The target was a putative transcriptional regulator from Pseudomonadota.

Target sequence: MNKNIDNNAKPCPLATSLSILGDKWTLLIIRDLIQGKRRYGDFASSDENIPTNILANRLKRLLEHELIAKQAYQTRPTRYEYVLTESGCELLPSIQALAKWGNDHFDCKQPPKWFFGLTIKELKNKE

Starting nanobody (VHH), numbered sequentially along the chain: EVQLLESGGGEVQPGGSLRLSCAASGFTFGGNEMSWYRQAPGKQREWVSIIIPFGVAFYAESVKGRFTISRDNAKNTLYLQMSSLRAEDTAVYYCARPKGWLWYEPTEDDLYWGQGTLVTVKP

A model of the two together, with the target as the first chain:
Amino acid sequence: MNKNIDNNAKPCPLATSLSILGDKWTLLIIRDLIQGKRRYGDFASSDENIPTNILANRLKRLLEHELIAKQAYQTRPTRYEYVLTESGCELLPSIQALAKWGNDHFDCKQPPKWFFGLTIKELKNKE
Amino acid sequence: EVQLLESGGGEVQPGGSLRLSCAASGFTFGGNEMSWYRQAPGKQREWVSIIIPFGVAFYAESVKGRFTISRDNAKNTLYLQMSSLRAEDTAVYYCARPKGWLWYEPTEDDLYWGQGTLVTVKP
Repeated sequence: MNKNIDNNAKPCPLATSLSILGDKWTLLIIRDLIQGKRRYGDFASSDENIPTNILANRLKRLLEHELIAKQAYQTRPTRYEYVLTESGCELLPSIQALAKWGNDHFDCKQPPKWFFGLTIKELKNKE
Repeated sequence: EVQLLESGGGEVQPGGSLRLSCAASGFTFGGNEMSWYRQAPGKQREWVSIIIPFGVAFYAESVKGRFTISRDNAKNTLYLQMSSLRAEDTAVYYCARPKGWLWYEPTEDDLYWGQGTLVTVKP
């Protein structure tokens, strides 16, 4: 008995997550948002030197999947910044787990003192 | 140009309280993490507390529950409220911020520093 096409077409949860997040840059943009970067220029000036066309594309994809949102921070002219949504904040434990695995298995610089102690609740209650 | 100026130090009795201030200029204050460090006589400078851009605070174990970091973005001022002070809290206190965005534990050369304010807790 053949499973229907919808069931066979759906990827596993990890494959689904990677279809959104599974490149060099997307989780680094989310990392930068967790640290407090909010504006295009902040992301563009990161140490990883993300190319501008890739940065623009990844921000668009994150918006489309509602992991980030634009919000106005200025009028006259209106200017926007990017913030994590509640859904985007829920990626924090996954990013912490990947960073911990990398730190435990490779020679990496130590992350900031606060990073592994930050909680989803704290990230969602930002001022 | 980044400038940091601490104030509010002085002498107190054990169990007393002080509030330190750090006046900041030359950058967008609310978009930066800010830290307090201290240096006791004859010792290396040690981290005390940090507040990250969205207001979450973290503390060294030795001061947790006694010290509170906060900031007023409208006044570009960082604060450290110290209570239940002990003799071992005697130190020059410095505010600091990273020179850039750092995804690693900063060294002293990675930070802008204030000039420091002396806190003396009498024996």

All structures and binding outcomes described here were computed, not measured.

## Step 1: F58N

Binder Phe58, in CDR2, lay against target Trp114, Gly117 and Leu118. With F58N the design ranked worse, and the starting sequence remained the baseline. The variant could not be placed reliably on the target, but a small polar amide probably covered this hydrophobic patch poorly.

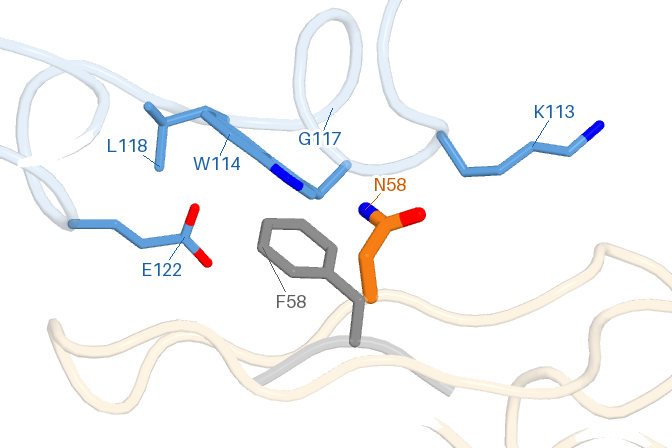
F58N near target Trp114, Gly117 and Leu118, with the old side chain gray, the new one orange and target residues blue. These views use one predicted model apiece and draw its polar contacts as dashes; the text goes by what most predictions agree on, which may be fewer bonds.

## Step 2: P53H

P53H replaced a CDR2 proline that rested on target Gly36. The mutation was predicted to be neutral and was not kept. The histidine touched target Gln35 and Gly36 and hydrogen-bonded to their backbones, perhaps gaining only enough to repay the cost of shedding water.

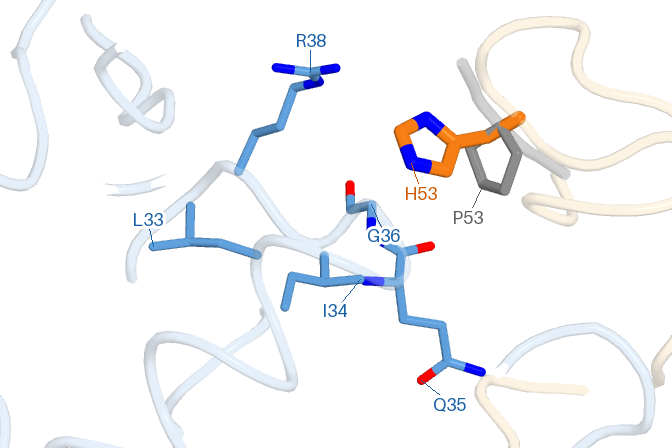
P53H beside target Ile34, Gln35 and Gly36.

## Step 3: L102F

In CDR3, L102F changed a residue whose backbone hydrogen-bonded to target Gln35. Predicted binding was unchanged, and leucine stayed. Phenylalanine made the same bond, as expected for a contact that did not involve the side chain.

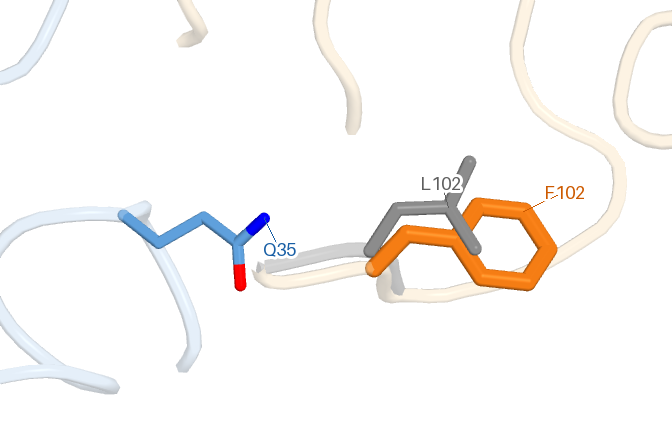
L102F next to target Gln35.

## Step 4: Y104D and E105Q

Y104D and E105Q altered neighboring CDR3 residues. Binder Tyr104 leaned on target Lys109, while binder Glu105 made a backbone-to-backbone hydrogen bond with target Gln110 and held target Lys113 through packing, a salt bridge and a bond to its backbone.

The pair ranked far worse and was dropped. No dependable binding mode emerged. Losing both the aromatic surface and the salt bridge was a plausible cause, though the two effects could not be separated.

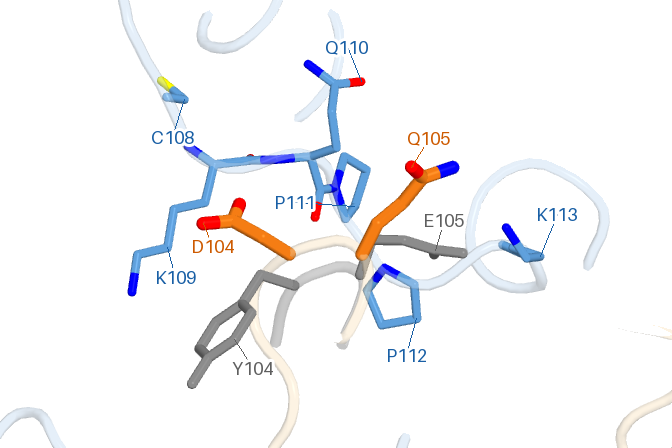
Y104D and E105Q overlaid on the baseline pose, near target Lys109, Gln110 and Lys113.

## Step 5: E33R

Binder Glu33, in CDR1, only grazed target Gln35 and Trp114, and E33R reversed its charge. The predicted effect was negative, so glutamate was retained. Arginine reached target Trp114, but binder Leu102 and Trp103 lost their hydrogen bonds to target Gln35, and Trp103 left target Pro112. The longer, positive side chain may have unsettled CDR3.

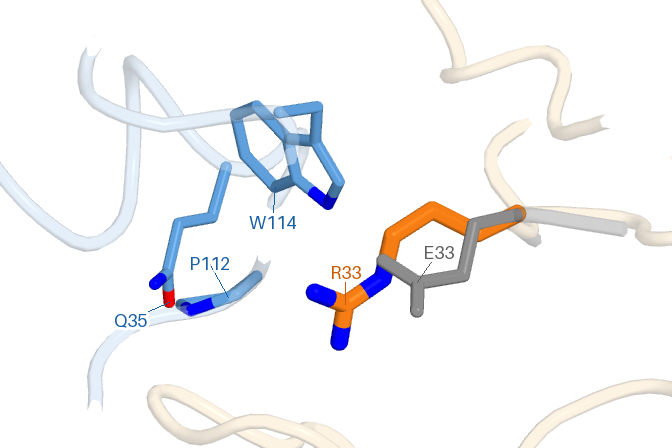
E33R with target Gln35, Pro112 and Trp114.

## Step 6: G30S and W103F

G30S changed a CDR1 glycine with no lasting target contact. W103F changed a CDR3 tryptophan that sat among target Arg31, Gln35, Pro112, Trp114 and Phe115 and hydrogen-bonded to Gln35.

Together they ranked about level with the baseline and were not adopted. The serine stayed out of the interface, the phenylalanine kept all those neighbors except Gln35, and binder Glu105 gained packing against target Gln110. The indole's hydrogen bond appeared dispensable.

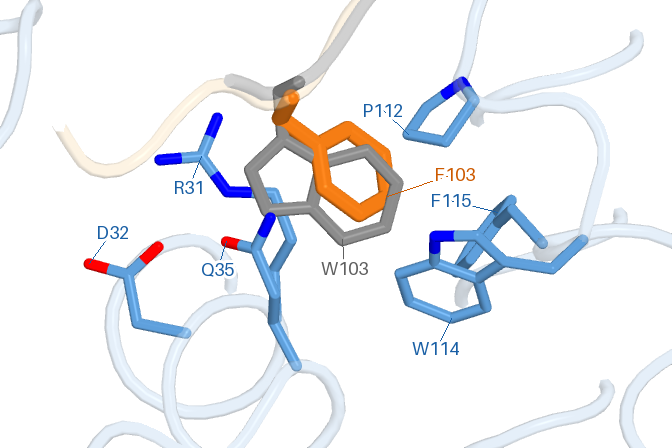
W103F among target Arg31, Gln35, Pro112, Trp114 and Phe115.

## Step 7: F54N

Binder Phe54, in CDR2, contacted target Ile34, Leu123 and Lys126 and shared a main-chain hydrogen bond with target Glu127. F54N improved predicted binding and entered the baseline. Asparagine exchanged those contacts for a hydrogen bond to the backbone of target Glu122. A compact, neutral polar group may have suited this stretch near the target's C-terminus better than a bulky ring.

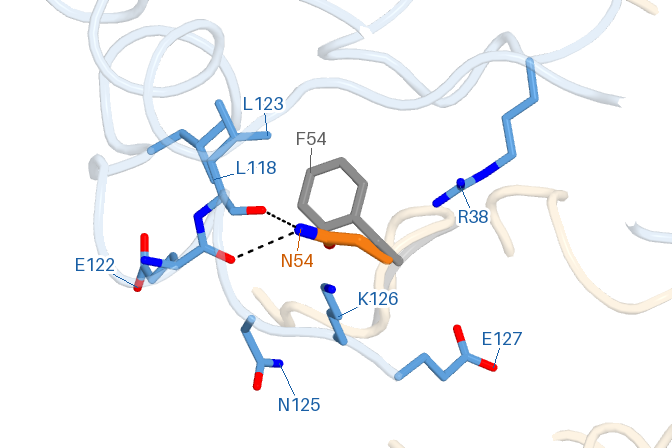
F54N near target Glu122, Leu123, Lys126 and Glu127.

## Step 8: I50L and E105A

I50L reshaped a CDR2 residue touching target Trp114. E105A removed the carboxylate that engaged target Lys113, at a position also contacting target Gln110 and Pro112.

Predicted binding was reduced, and neither mutation was kept. Leucine still met Trp114, and alanine touched Gln110 and kept the backbone bond to it. However, this position's Lys113 and Pro112 contacts vanished, as did the bond from binder Asn54 to target Glu122. The missing carboxylate seemed the likelier cause.

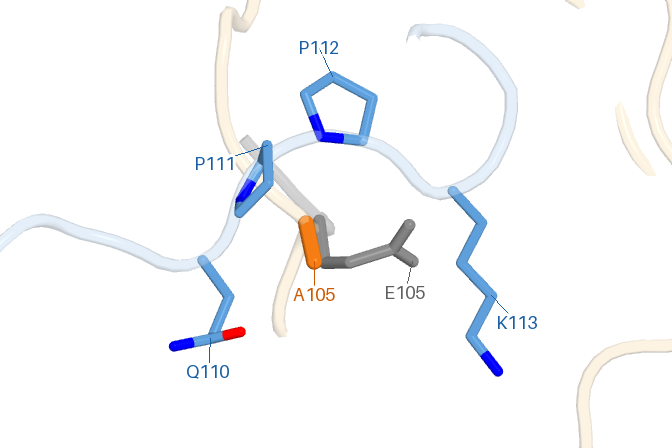
E105A alongside target Gln110, Pro112 and Lys113.

## Step 9: I52V

I52V trimmed one carbon from a CDR2 isoleucine that pressed against target Trp114. It was predicted to be deleterious and was discarded. Valine still reached Trp114, but binder Asn54 lost its bond to target Glu122. The shorter side chain may have fitted less snugly and shifted the loop.

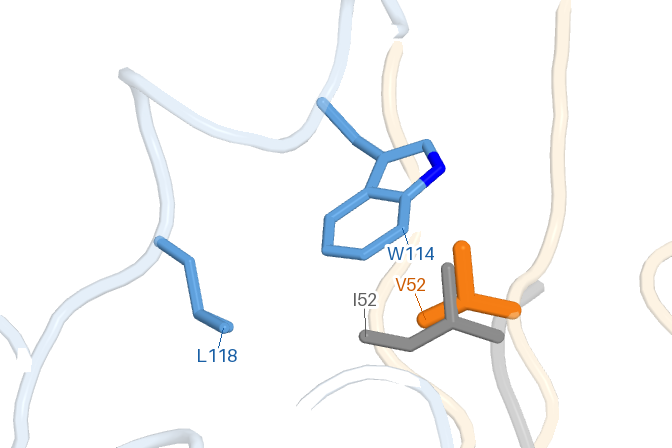
I52V beside target Trp114 and Leu118.

## Step 10: N54E

N54E put a longer, charged residue where binder Asn54 bonded to the backbone of target Glu122. The variant ranked worse, leaving asparagine in place. Glutamate formed a salt bridge with target Arg38, touched Lys126 and bonded backbone to backbone with Glu127. Meanwhile, binder Arg71 lost its salt bridge to target Glu127, and binder Glu105 lost contact with target Pro112. The new interactions apparently did not repay those surrendered.

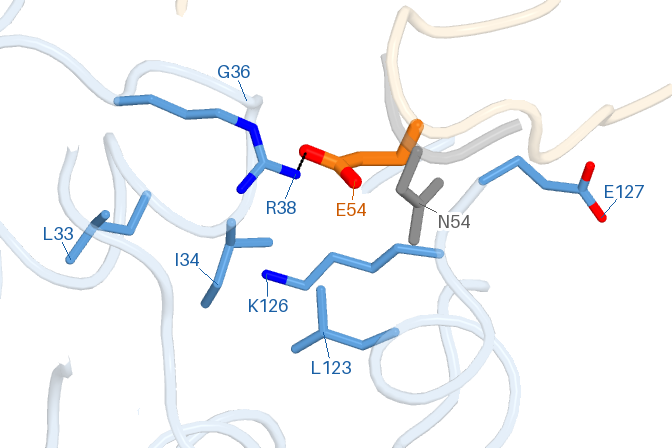
N54E with target Arg38, Lys126 and Glu127.

## Step 11: L102F and W103F

L102F and W103F were combined in CDR3. Binder Leu102 bonded to target Gln35 through its backbone. Binder Trp103 filled the pocket of target Arg31, Gln35, Pro112, Trp114 and Phe115, hydrogen-bonding to Asp32 and Gln35.

The predicted effect was positive, and both joined F54N in the baseline. Phe102 preserved the backbone bond, while Phe103 gave up the hydrogen bonds, kept the packing and added target Pro111. Binder Asn54 lost its bond to target Glu122, and binder Glu105 its contact with target Pro112. The smaller ring may have seated better, but both mutations had appeared in neutral variants, so the gain could have depended on their pairing or on Asn54.

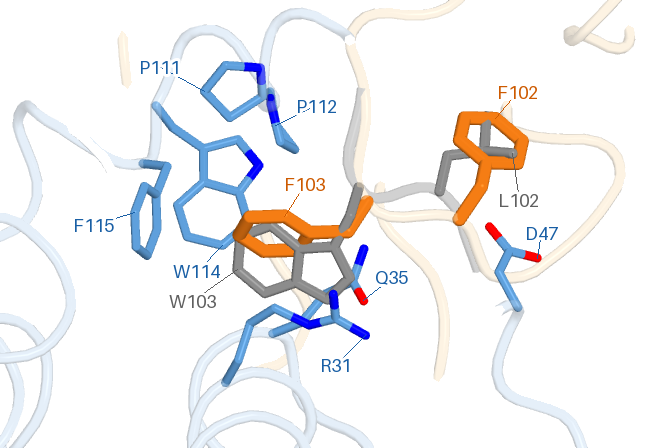
L102F and W103F near target Arg31, Gln35, Pro111, Pro112, Trp114 and Phe115.

## Step 12: F103I and Y104F

F103I put a branched aliphatic residue into that pocket, and Y104F removed the hydroxyl from the binder ring lying against target Lys109. Predicted binding was greatly reduced, and the baseline stood. The modelled complex was too uncertain to read contacts from. Losing the ring at 103 was the larger chemical change and the likelier cause, although it was not isolated.

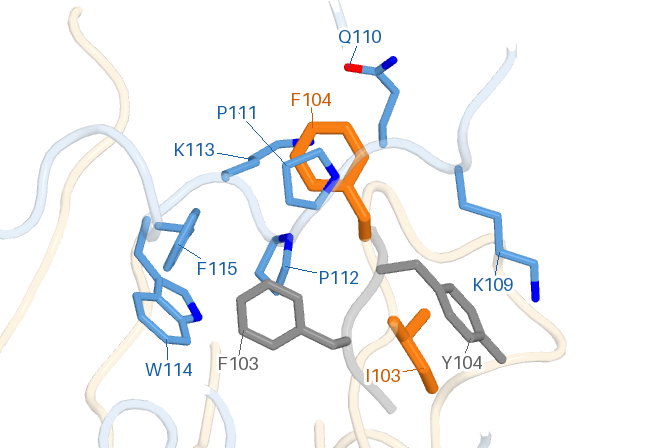
F103I and Y104F overlaid on the baseline pose, near target Lys109, Pro111, Pro112 and Phe115.

## Step 13: F58W

F58W enlarged the binder ring that covered target Trp114, Gly117 and Leu118. It ranked worse and was set aside. Tryptophan contacted target Lys113 and Trp114 but no longer Gly117 or Leu118, while binder Glu105 gained packing against target Gln110. Together with step 1, this suggested that the patch favored phenylalanine's size as well as its hydrophobicity.

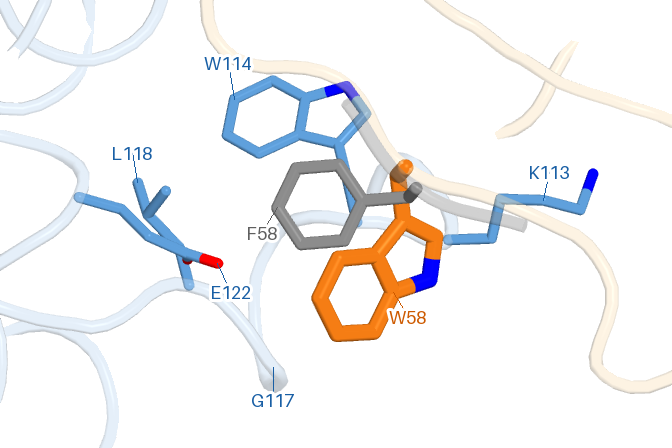
F58W beside target Lys113, Trp114, Gly117 and Leu118.

## Step 14: P53S and Y104L

P53S replaced the binder proline now resting on target Gln35 and Gly36, and Y104L replaced the tyrosine beside target Lys109. The combination was predicted to be deleterious and was not carried forward. Serine only brushed the proline's partners, leucine still met Lys109, and binder Glu105 added packing against target Gln110. Poorer surface coverage at either site, or a floppier CDR2, could have been responsible.

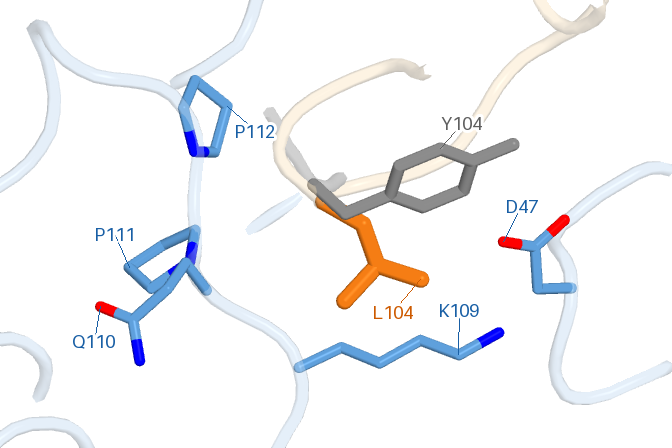
Y104L near target Lys109, Gln110 and Pro111.

## Step 15: I50L

I50L was tried alone, at the CDR2 position adjoining target Trp114. Predicted binding was essentially unchanged, so isoleucine remained. Leucine kept that contact and also reached target Lys113. This tolerance pointed to E105A as the source of the loss in step 8, although the baseline had since changed.

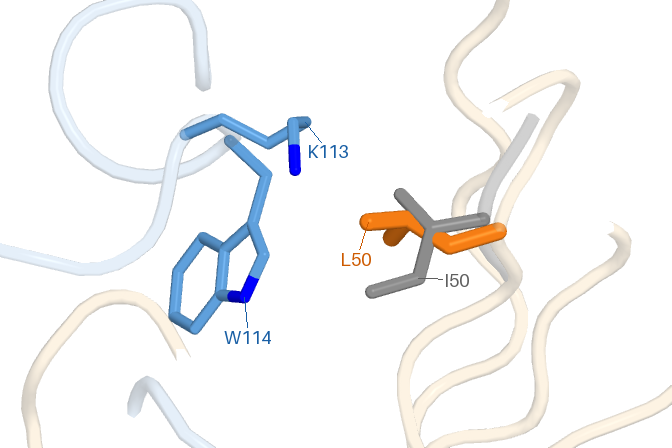
I50L with target Lys113 and Trp114.

## Step 16: F103L

Binder Phe103 was surrounded by target Arg31, Gln35, Pro111, Pro112, Trp114 and Phe115. The predicted effect of F103L was strongly negative, and phenylalanine stayed. Leucine retained only Arg31, and a new contact between binder Trp101 and target Asp32 did not compensate. Hydrophobicity alone seemed insufficient, probably because a flat ring fitted the pocket's prolines and aromatic residues better.

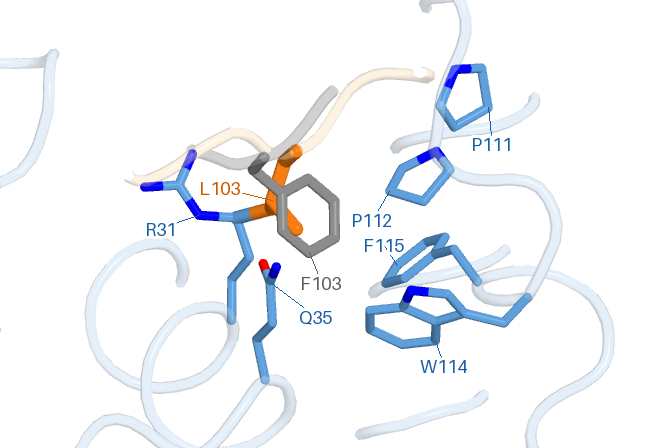
F103L among target Arg31, Gln35, Pro111, Pro112, Trp114 and Phe115.

## Step 17: V56A and F102L

V56A shortened a CDR2 valine touching target Leu118 and Glu122, while F102L restored leucine where the binder backbone bonded to target Gln35. The pair was predicted to be neutral, and the baseline was kept.

Alanine scarcely reached the valine's partners, and leucine preserved the bond. Binder Asn54 regained its bond to target Glu122, whereas binder Pro53 and Phe103 lost target Gln35, and Phe103 also lost target Pro111. Either these side chains mattered little, or gains and losses cancelled.

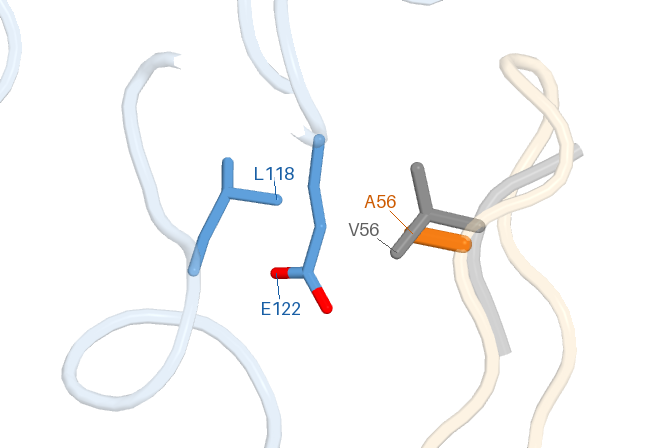
V56A next to target Leu118 and Glu122.

## Step 18: P53H

P53H was repeated on a baseline carrying F54N, L102F and W103F, where the proline lay against target Gln35 and Gly36. It ranked better and was adopted. Histidine kept those contacts and hydrogen-bonded to the backbones of target Ile34 and Gln35, while binder Asn54 gained bonds to target Glu122 and Asn125. Because P53H had been neutral beside Phe54, the benefit plausibly came from cooperation with Asn54, though CDR3 also differed.

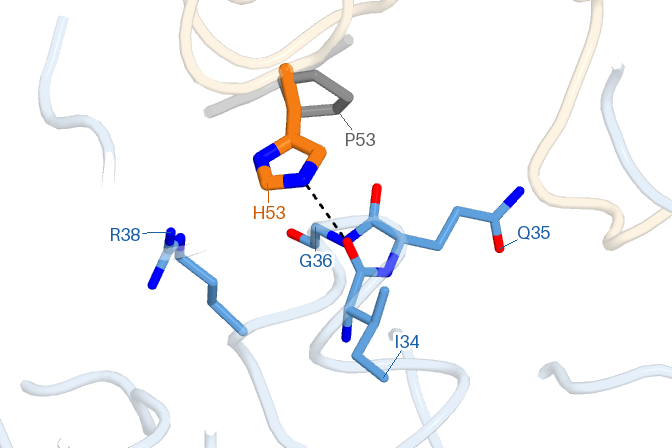
P53H with target Ile34, Gln35, Gly36 and Arg38.

## The resulting design

The best design carried P53H, F54N, L102F and W103F. It ranked far better than the start, and its interface was predicted with confidence.

Final sequence: EVQLLESGGGEVQPGGSLRLSCAASGFTFGGNEMSWYRQAPGKQREWVSIIIHNGVAFYAESVKGRFTISRDNAKNTLYLQMSSLRAEDTAVYYCARPKGWFFYEPTEDDLYWGQGTLVTVKP

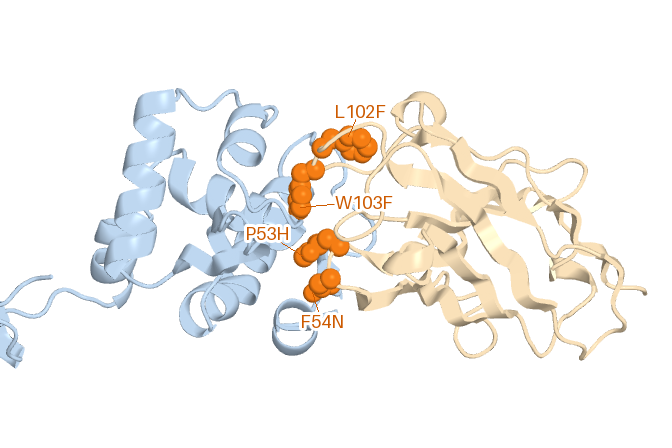
The whole final complex, with the target pale blue, the binder pale orange and the mutated side chains as orange spheres.

## What the predictions favored

In CDR3, the predictions favored an aromatic residue at 103, facing target Arg31, Gln35, Pro111, Pro112 and Phe115. They also supported keeping Glu105 against target Lys113 and Tyr104 against target Lys109, though both were mutated only in pairs. Position 102 bonded through its backbone and accepted leucine or phenylalanine.

In CDR2, they favored closely fitted hydrophobic residues around target Trp114 and Leu118: Phe58, Ile52, and isoleucine or leucine at 50. The loop tip did best with His53 and Asn54, whose polar side chains bonded to the target's backbone. Binder Trp47, Arg71, Asn73 and Trp101 also contacted the target but were never varied.

The clearest thing to avoid was an aliphatic residue at 103. The predictions also disfavored asparagine or tryptophan at 58, valine at 52, glutamate at 54 and arginine at 33.